# Side-chain swaps in a nanobody against a DUF1841 family protein

The target is a DUF1841 family protein from Pseudomonadota, or possibly one domain of it. The site is mostly helical, with some adjoining loop residues, and presents nonpolar, polar and acidic side chains.

Target sequence: MNKYNPLKATEPEEWLACDESERMALINRFHLDSCADVPEGAENMHATVHLIVENQLAEGFESVSAAISKLVFQGMDRHEAIHAVGAVLSEEMFELYRGSNAQWDQNKYDKRLDKLSAMRWRKGKW

Starting nanobody (VHH) sequence: QVQLVESGGGLVQAGGSLRLSCAASGSILYALNSGWYRQAPGKQRELVAAIRLNGNINYADSVKGRFTLSRDNAKNTVYLQMNSLKPEDTAVYYCNVFYNREYWGQGTQVTVSS

Structure prediction before any mutation:
């Protein structure tokens, strides 16, 4: 794989054949080439969230693929849809970090992804 | 597809030390969470120590100052150095890594005799 374009679906086998450092390099190249407006100091976290969402898609996470498909059907481009899923992922990650005995709650993540819609995303009620 | 292989458990006298290792079959560099949980007989599984994506390390209050969590990204390995062990530390210790999904090791027994 020579180039990453989040506007287009990746081939799962091709994506998973890259090691994680290669995947991160591809994502970082995309952000650089597109002049992405990422807040200073958030570049690595932003790229890591991209990485994880693309990995979940390639691994066949049905809740993630369904959310992306729904958001795209409702008029979002795939890149924006990845950001919407990534926002949910980031919030669940930070909830995990706040608890002294917290564990990842897959059911909660899946339910929040099911609630995503283009309207809820635009309104900030996701 | 990440496999976790735990080692370093065993029997030790109170006041002793053990070092647990958890080797991952793939990169853990971008893991959201890497660490150890434990479960004593008749108790719920509890967090012992975890390294978050940002490098911060959370410890359970019961182990602070006695246990040290570290990670070697080049070896894809997470270590738990356990010092000043007490009988109440007796449990099965589980390696846990969250990458694209949650992965658990099979567990390693730690037994601390009085």
């Amino acid at each position: 794989m020579n180039k990453y374009n989040p506007l287009k679906a990746t081939e799962p086998e091709e994506w998973l054949a890259c090691d994680e450092s290669e995947r991160m390099a591809l994502i970082n190249r995309f952000h650089l080439d597109s002049c992405a407006d990422v807040p200073e100091g958030a570049e690595n976290m932003h790229a890591t969230v991209h990485l994880i969402v693309e990995n979940q898609l390639a691994e066949g996470f049905e809740s993630v693929s369904a959310a992306i498909s729904k958001l795209v059907f409702q008029g979002m481009d795939r890149h924006e849809a990845i950001h919407a899923v990534g926002a949910v992922l980031s919030e669940e990650m930070f909830e995990l970090y706040r608890g002294s005995n917290a564990q990842w709650d897959q059911n909660k993540y899946d339910k929040r992804l099911d609630k995503l819609s283009a309207m809820r995303w635009r309104k900030g009620k996701w | 597809q990440v496999q976790l292989v735990e080692s370093g458990g065993g029997l030790v006298q109170a006041g002793g030390s053990l070092r647990l290792s958890c080797a991952a079959s793939g990169s853990i560099l971008y893991a959201l969470n890497s660490g150890w949980y434990r479960q004593a007989p008749g108790k719920q599984r509890e967090l012992v120590a975890a390294i978050r994506l940002n490098g911060n390390i959370n410890y359970a209050d019961s182990v602070k100052g006695r246990f040290t969590l570290s990670r070697d990204n080049a070896k894809n390995t997470v270590y738990l150095q356990m010092n000043s062990l007490k009988p109440e530390d007796t449990a099965v210790y589980y390696c846990n890594v969250f990458y694209n999904r949650e992965y658990w090791g099979q567990g390693t027994q730690v037994t601390v005799s009085s």

All structures and effects described here come from prediction rather than measurement, and real binding may differ. Residues are numbered sequentially along each chain, not by an antibody scheme. Each design is made from and compared with the parent sequence, meaning the best one up to that point.

## Contacts around CDR1 and CDR3

The design N33L/R52L/Y99H is predicted to leave binding about unchanged, so the starting nanobody remains the parent sequence. Binder Leu33 adds target Met93 to its Leu96 contact, and Leu52 meets target Tyr97 as the arginine does. His99 keeps the hydrogen bond to target Glu20 but loses that to Asn55. Target Tyr97 trades backbone hydrogen bonds with binder Leu32 and Leu53 for a bond with Asn56, so gains and losses may cancel.

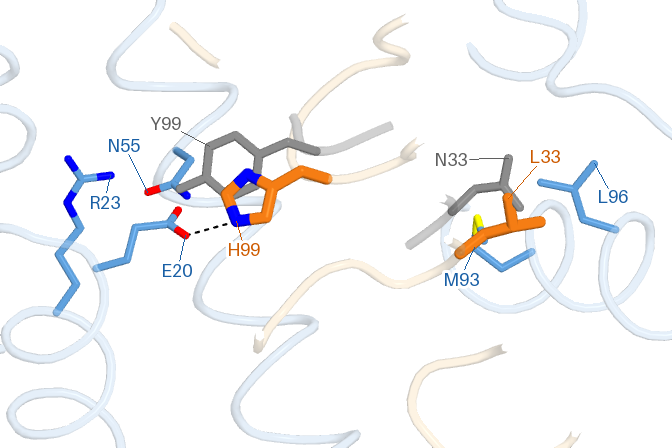
Y99H and N33L, with old side chains gray and new ones orange, beside target Glu20, Asn55, Met93 and Leu96 in blue. Throughout, dashed lines are the polar contacts of just the one model drawn; the text follows the consensus of the predictions, so the two can differ.

L32I/R101N is predicted to weaken binding greatly. In the parent sequence, Leu32 lies against target Ile52, Leu89 and Met93 while its backbone bonds to Tyr97, and Arg101 rests on target Phe61. The variant cannot be placed reliably, so its contacts offer no explanation.

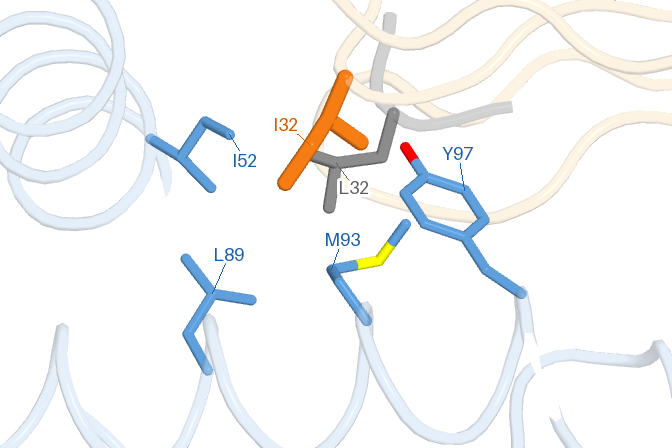
L32I near target Ile52, Leu89, Met93 and Tyr97.

L32K/Y99S is computed to be strongly unfavorable. No dependable binding geometry emerges. Lysine would bring a charge among the nonpolar target residues around binder position 32, and serine may be too short to replace the tyrosine's hydrogen bonds to target Glu20 and Asn55.

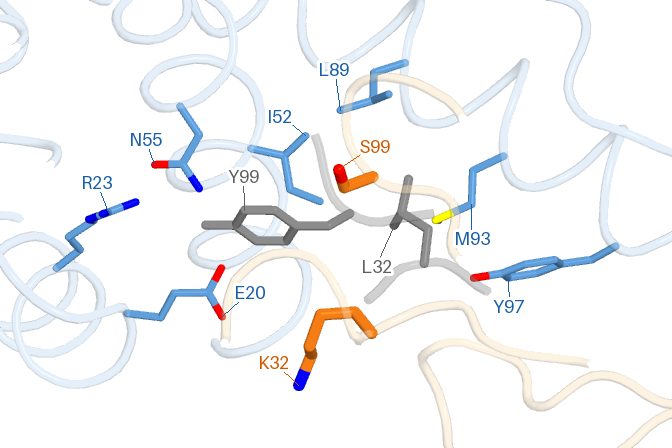
L32K/Y99S overlaid on the parent pose, with target Glu20, Ile52, Asn55 and Met93.

L32Y/Y99W is expected to hurt considerably. Its position on the target is again uncertain. Both swaps add bulk, which could crowd target Ile52 and Met93 in one place and disrupt the bonds to Glu20 and Asn55 in the other.

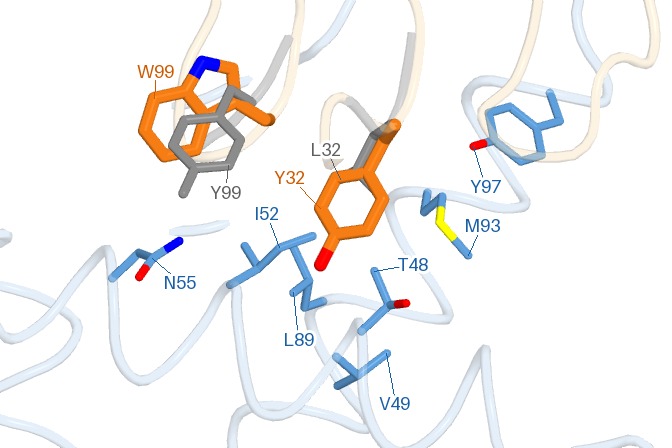
L32Y/Y99W overlaid on the parent pose, with target Thr48, Ile52, Asn55 and Met93.

L32R/F98L is predicted to destabilize the complex severely, and the parent sequence stands. Arginine would put charge into nonpolar surroundings, while Leu98 lacks the ring that meets target Trp104. Without a trustworthy pose, these remain inferences. All four heavy losses so far involve binder Leu32, although none changes it alone.

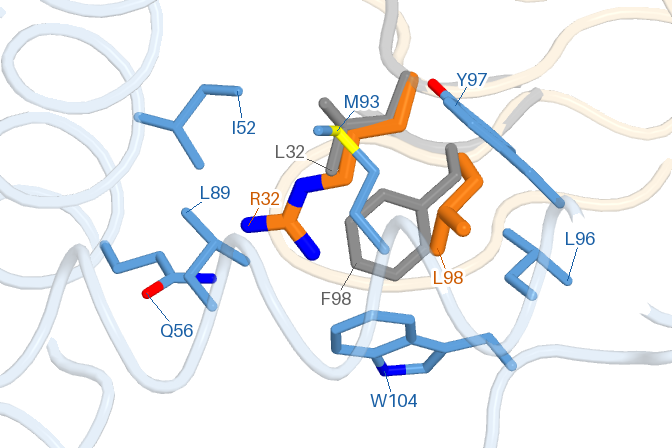
L32R/F98L overlaid on the parent pose, with target Ile52, Leu89, Met93 and Trp104.

## CDR2 and its CDR1 neighbors

N33L/L53V/Y99K is predicted to strengthen binding and becomes the parent sequence. Binder Leu33 reaches target Tyr97 as well as Leu96. Val53 stays against target Thr48, gives up Met45, and directs its backbone hydrogen bond to Asn44 instead of Tyr97. Lys99 replaces the tyrosine's hydrogen bonds with a salt bridge to target Glu20, and binder Leu32 gains target Met45. Charge pairing and added nonpolar contact plausibly contribute, but the swaps cannot be credited separately.

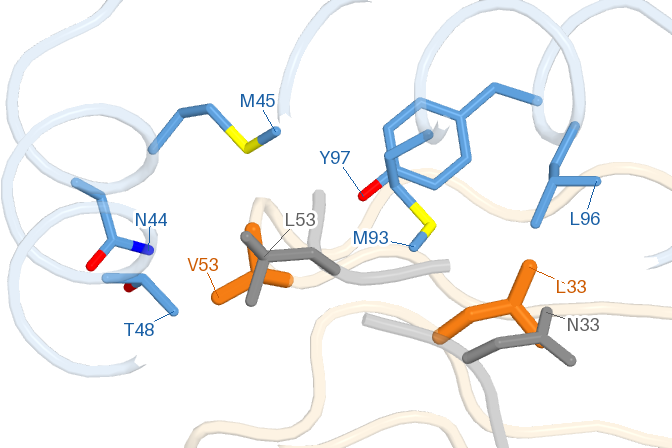
L53V and N33L beside target Asn44, Thr48, Leu96 and Tyr97.

N54D/N56R is computed to be favorable and is also carried forward. Binder Asn54 only grazes target Asn44, while Asn56 and both replacements make no persistent contact with the target. Direct contacts therefore do not explain the gain.

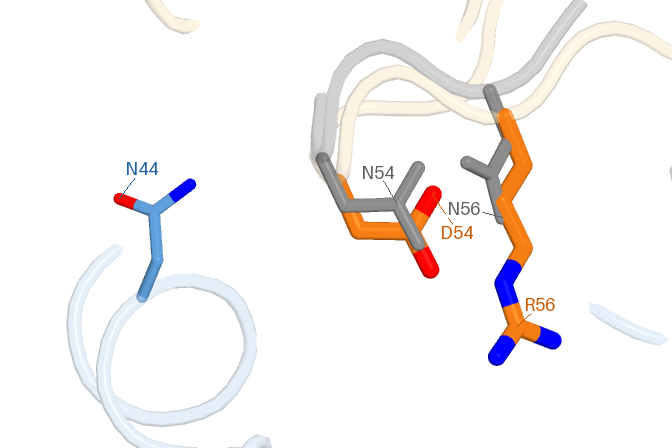
N54D/N56R shown with target Asn44.

L32I/L33R/V53I is expected to hurt. Binder Ile32 loses the leucine's contacts with target Met45, Thr48 and Leu89, although Ile53 extends to target Ile52 and Met93. Arg33 leaves target Tyr97 for Leu96 and a hydrogen bond to the Ala102 backbone. Binder Phe98 also parts from target Leu89 and Met93, suggesting that the new contacts do not repay the disturbed nonpolar fit.

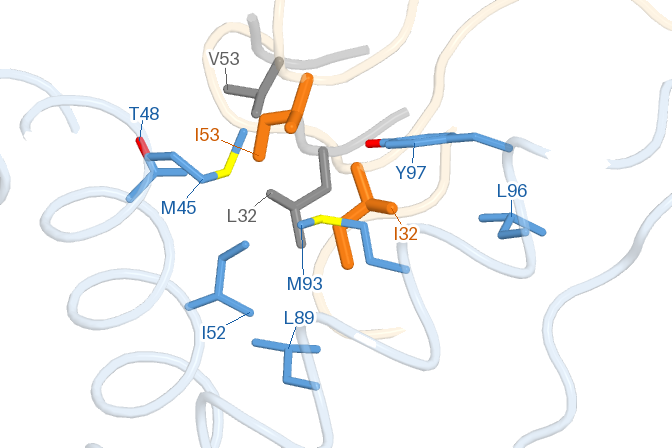
L32I and V53I among target Met45, Thr48, Ile52, Leu89 and Met93.

The single swap Y30L is predicted to weaken binding. Binder Tyr30 spans target Glu20, Ser21, Met24 and Leu51, whereas leucine retains only Met24. A new hydrogen bond from binder Asn100 to target Asn55 does not compensate. The broad aromatic side chain probably covers this helical surface better than a smaller one can.

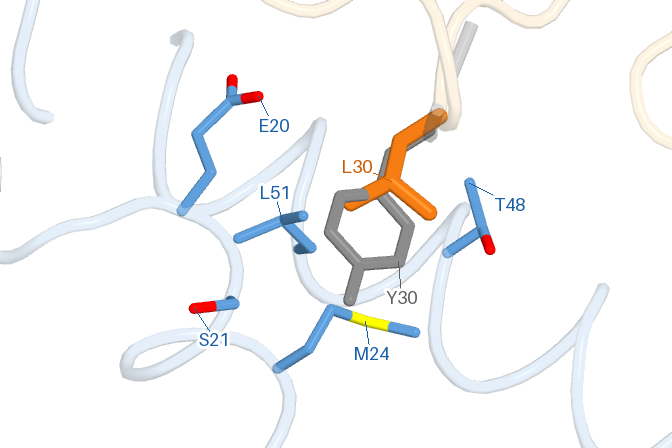
Y30L with target Glu20, Ser21, Met24 and Leu51.

L32I/L33R/V53L is computed to be unfavorable. Restoring binder Leu53 recovers its backbone bond to target Tyr97 and adds contact with Met93. However, Ile32 and Arg33 behave as they do alongside Ile53, and Phe98 again loses target Leu89 and Met93. The similar result with either residue at position 53 casts suspicion on the shared swaps, without separating them.

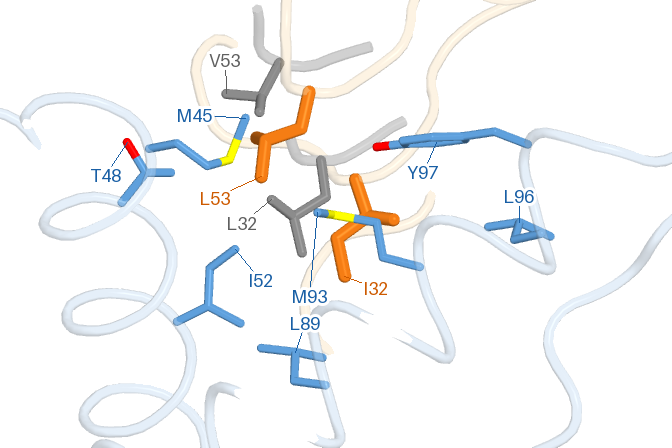
L32I and V53L among target Met45, Thr48, Met93 and Tyr97.

On its own, L33I is predicted to destabilize the complex. Binder Ile33 keeps target Tyr97 and adds Met93, but neighboring Leu32 loses target Thr48 and its backbone bond to Tyr97. Isoleucine branches closer to the main chain than leucine, which may unsettle the way this loop sits.

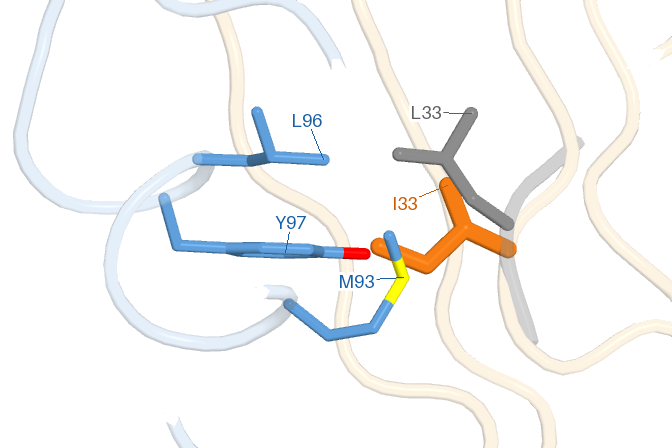
L33I beside target Met93, Leu96 and Tyr97.

## The surface around target Tyr97 and the acidic contacts

R52L is expected to help, and it joins the parent sequence. Where binder Arg52 touches only target Tyr97, leucine also engages Met45 and Phe94, a nonpolar cluster that plausibly prefers an uncharged partner. In the framework, Tyr37 moves its hydrogen bond from the backbone of target Ala102 to that of Leu96, and binder Arg45 bonds to target Gln103, although Leu32 loses its bond to target Tyr97. The first design contains this swap without a net gain, so its benefit appears to depend on the accompanying residues.

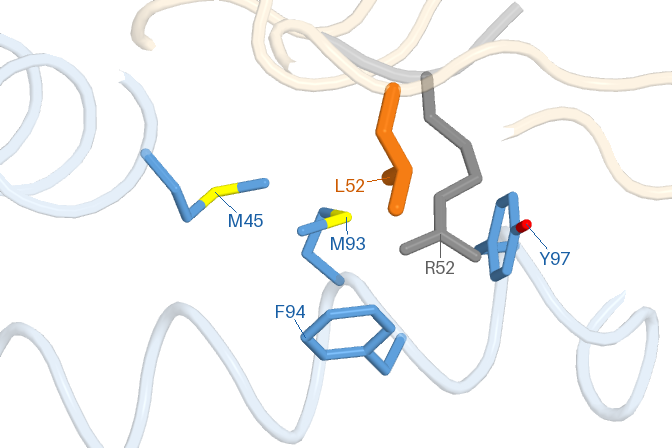
R52L with target Met45, Met93, Phe94 and Tyr97.

Y30S/L52F/D54L is predicted to weaken binding sharply. Binder Ser30 forms hydrogen bonds with target Glu20 but loses Ser21 and Met24. Phe52 exchanges target Met45 and Phe94 for Leu96 and Ala102, while Leu54 adds target Met93 to the aspartate's Met45 contact. The nanobody also changes position, and its Leu33 loses target Met93 and Leu96. Shrinking one contact residue while enlarging another may be incompatible with the earlier fit.

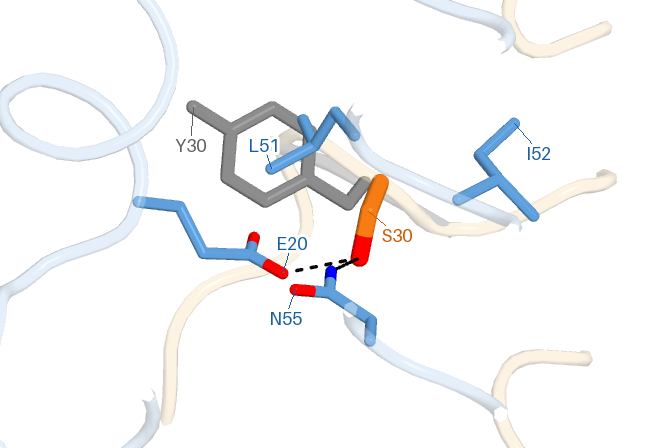
Y30S with target Glu20 and Leu51, the parent binder overlaid on the new pose.

I57V/N58I/R101L is computed to be highly unfavorable. Binder Val57 loses the backbone hydrogen bond to target Tyr97, and Ile58 still touches that residue but lacks the amide that bonds to its backbone. Leu101 forfeits the arginine's salt bridge to target Glu59 and its contact with Phe61. The binder settles differently, possibly because these polar links help orient it.

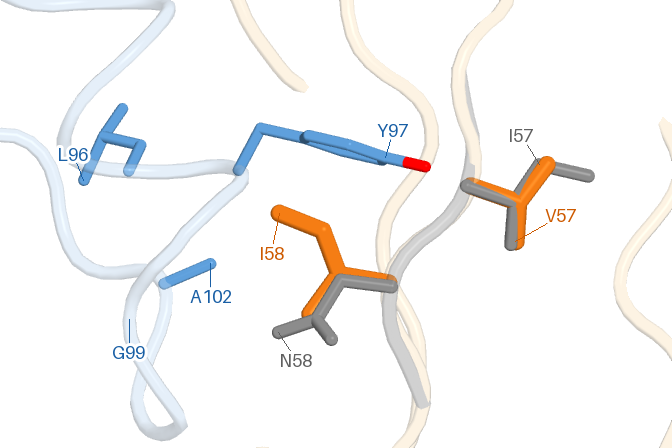
N58I and I57V near target Leu96, Tyr97 and Gly99, the parent binder overlaid on the new pose.

I57T is expected to make little difference and is not retained. Binder Thr57 preserves the backbone hydrogen bond to target Tyr97, although Arg101 loses contact with target Phe61. Position 57 contributes through its main chain, which probably explains why it tolerates this more polar side chain.

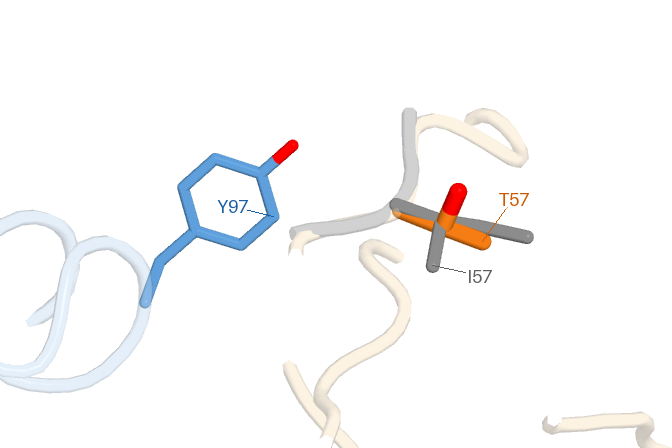
I57T beside target Tyr97.

L32N/K99V is predicted to destabilize the complex markedly. Binder Leu32 now contacts target Met45, Thr48, Val49, Leu89 and Met93, whereas the polar asparagine meets only Ile52 and Met93. Val99 merely brushes target Glu20 and Ile52 and cannot form a salt bridge. Both the lost nonpolar contact and the lost charge pair are likely costs.

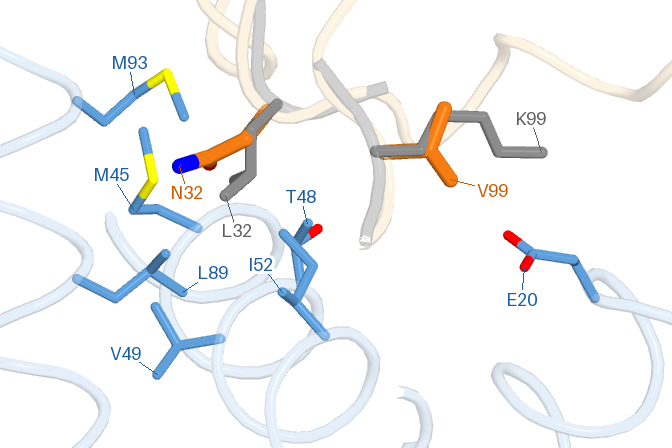
L32N/K99V with target Glu20, Met45, Val49, Ile52 and Leu89.

L32Y/L52F/N58S is expected to hurt, leaving the parent sequence in place. Binder Tyr32 gains target Ile52 but loses Thr48, Val49 and Leu89, and Phe52 retains only target Tyr97. Ser58 preserves the asparagine's interactions with that tyrosine, while binder Leu33 loses target Leu96 and Tyr97. The larger rings seem to fit less well than the leucines, though neither is tested alone.

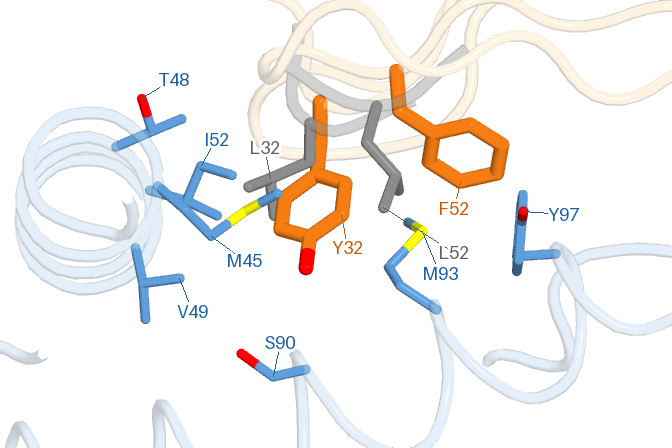
L32Y and L52F among target Met45, Thr48, Val49, Met93 and Tyr97.

## The interface as a whole

The best design overall carries N33L/R52L/L53V/N54D/N56R/Y99K. It is computed to be far more favorable than the starting nanobody, and its interface is predicted with confidence.

Final sequence: QVQLVESGGGLVQAGGSLRLSCAASGSILYALLSGWYRQAPGKQRELVAAILVDGRINYADSVKGRFTLSRDNAKNTVYLQMNSLKPEDTAVYYCNVFKNREYWGQGTQVTVSS

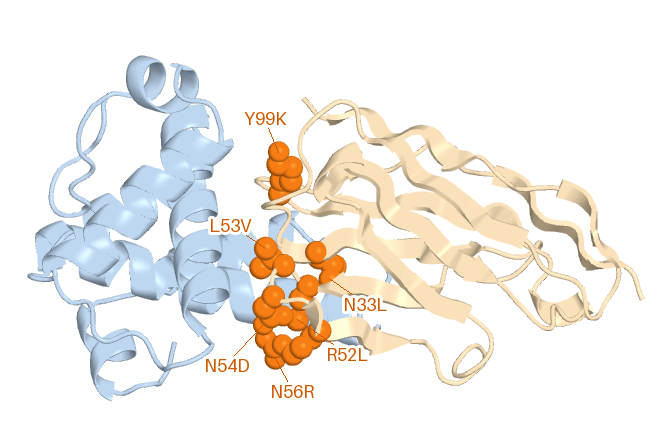
The whole final complex, with the target pale blue, the binder pale orange and the side chains that differ from the start as orange spheres.

The predictions favor medium-sized aliphatic side chains against the target surface formed by Met45, Thr48, Val49, Leu89, Met93, Phe94, Leu96 and Tyr97. Binder Leu32, Leu33, Leu52 and Val53 supply them. Single swaps support leucine over isoleucine at position 33 and over arginine at 52. Every design replacing Leu32 fares worse, though always with other swaps present. Binder position 30 favors a broad tyrosine across target Glu20, Ser21, Met24 and Leu51, and Phe98 provides a ring against target Leu89 and Trp104.

Around these contacts, the favored design pairs binder Lys99 with target Glu20 and binder Arg101 with target Glu59. It also holds target Tyr97 through the backbone of binder position 57 and a hydrogen-bonding side chain at 58. Binder Asp54 and Arg56 are predicted to help as a pair, for unclear reasons.

The predictions disfavor designs with charged, polar, aromatic or β-branched residues at binder position 32, arginine or isoleucine at 33, phenylalanine at 52, smaller residues at 30, or aliphatic replacements for the salt bridges. Much of this evidence comes from combined swaps, but it suggests that side-chain shape and well-placed charge matter more here than added hydrophobic bulk.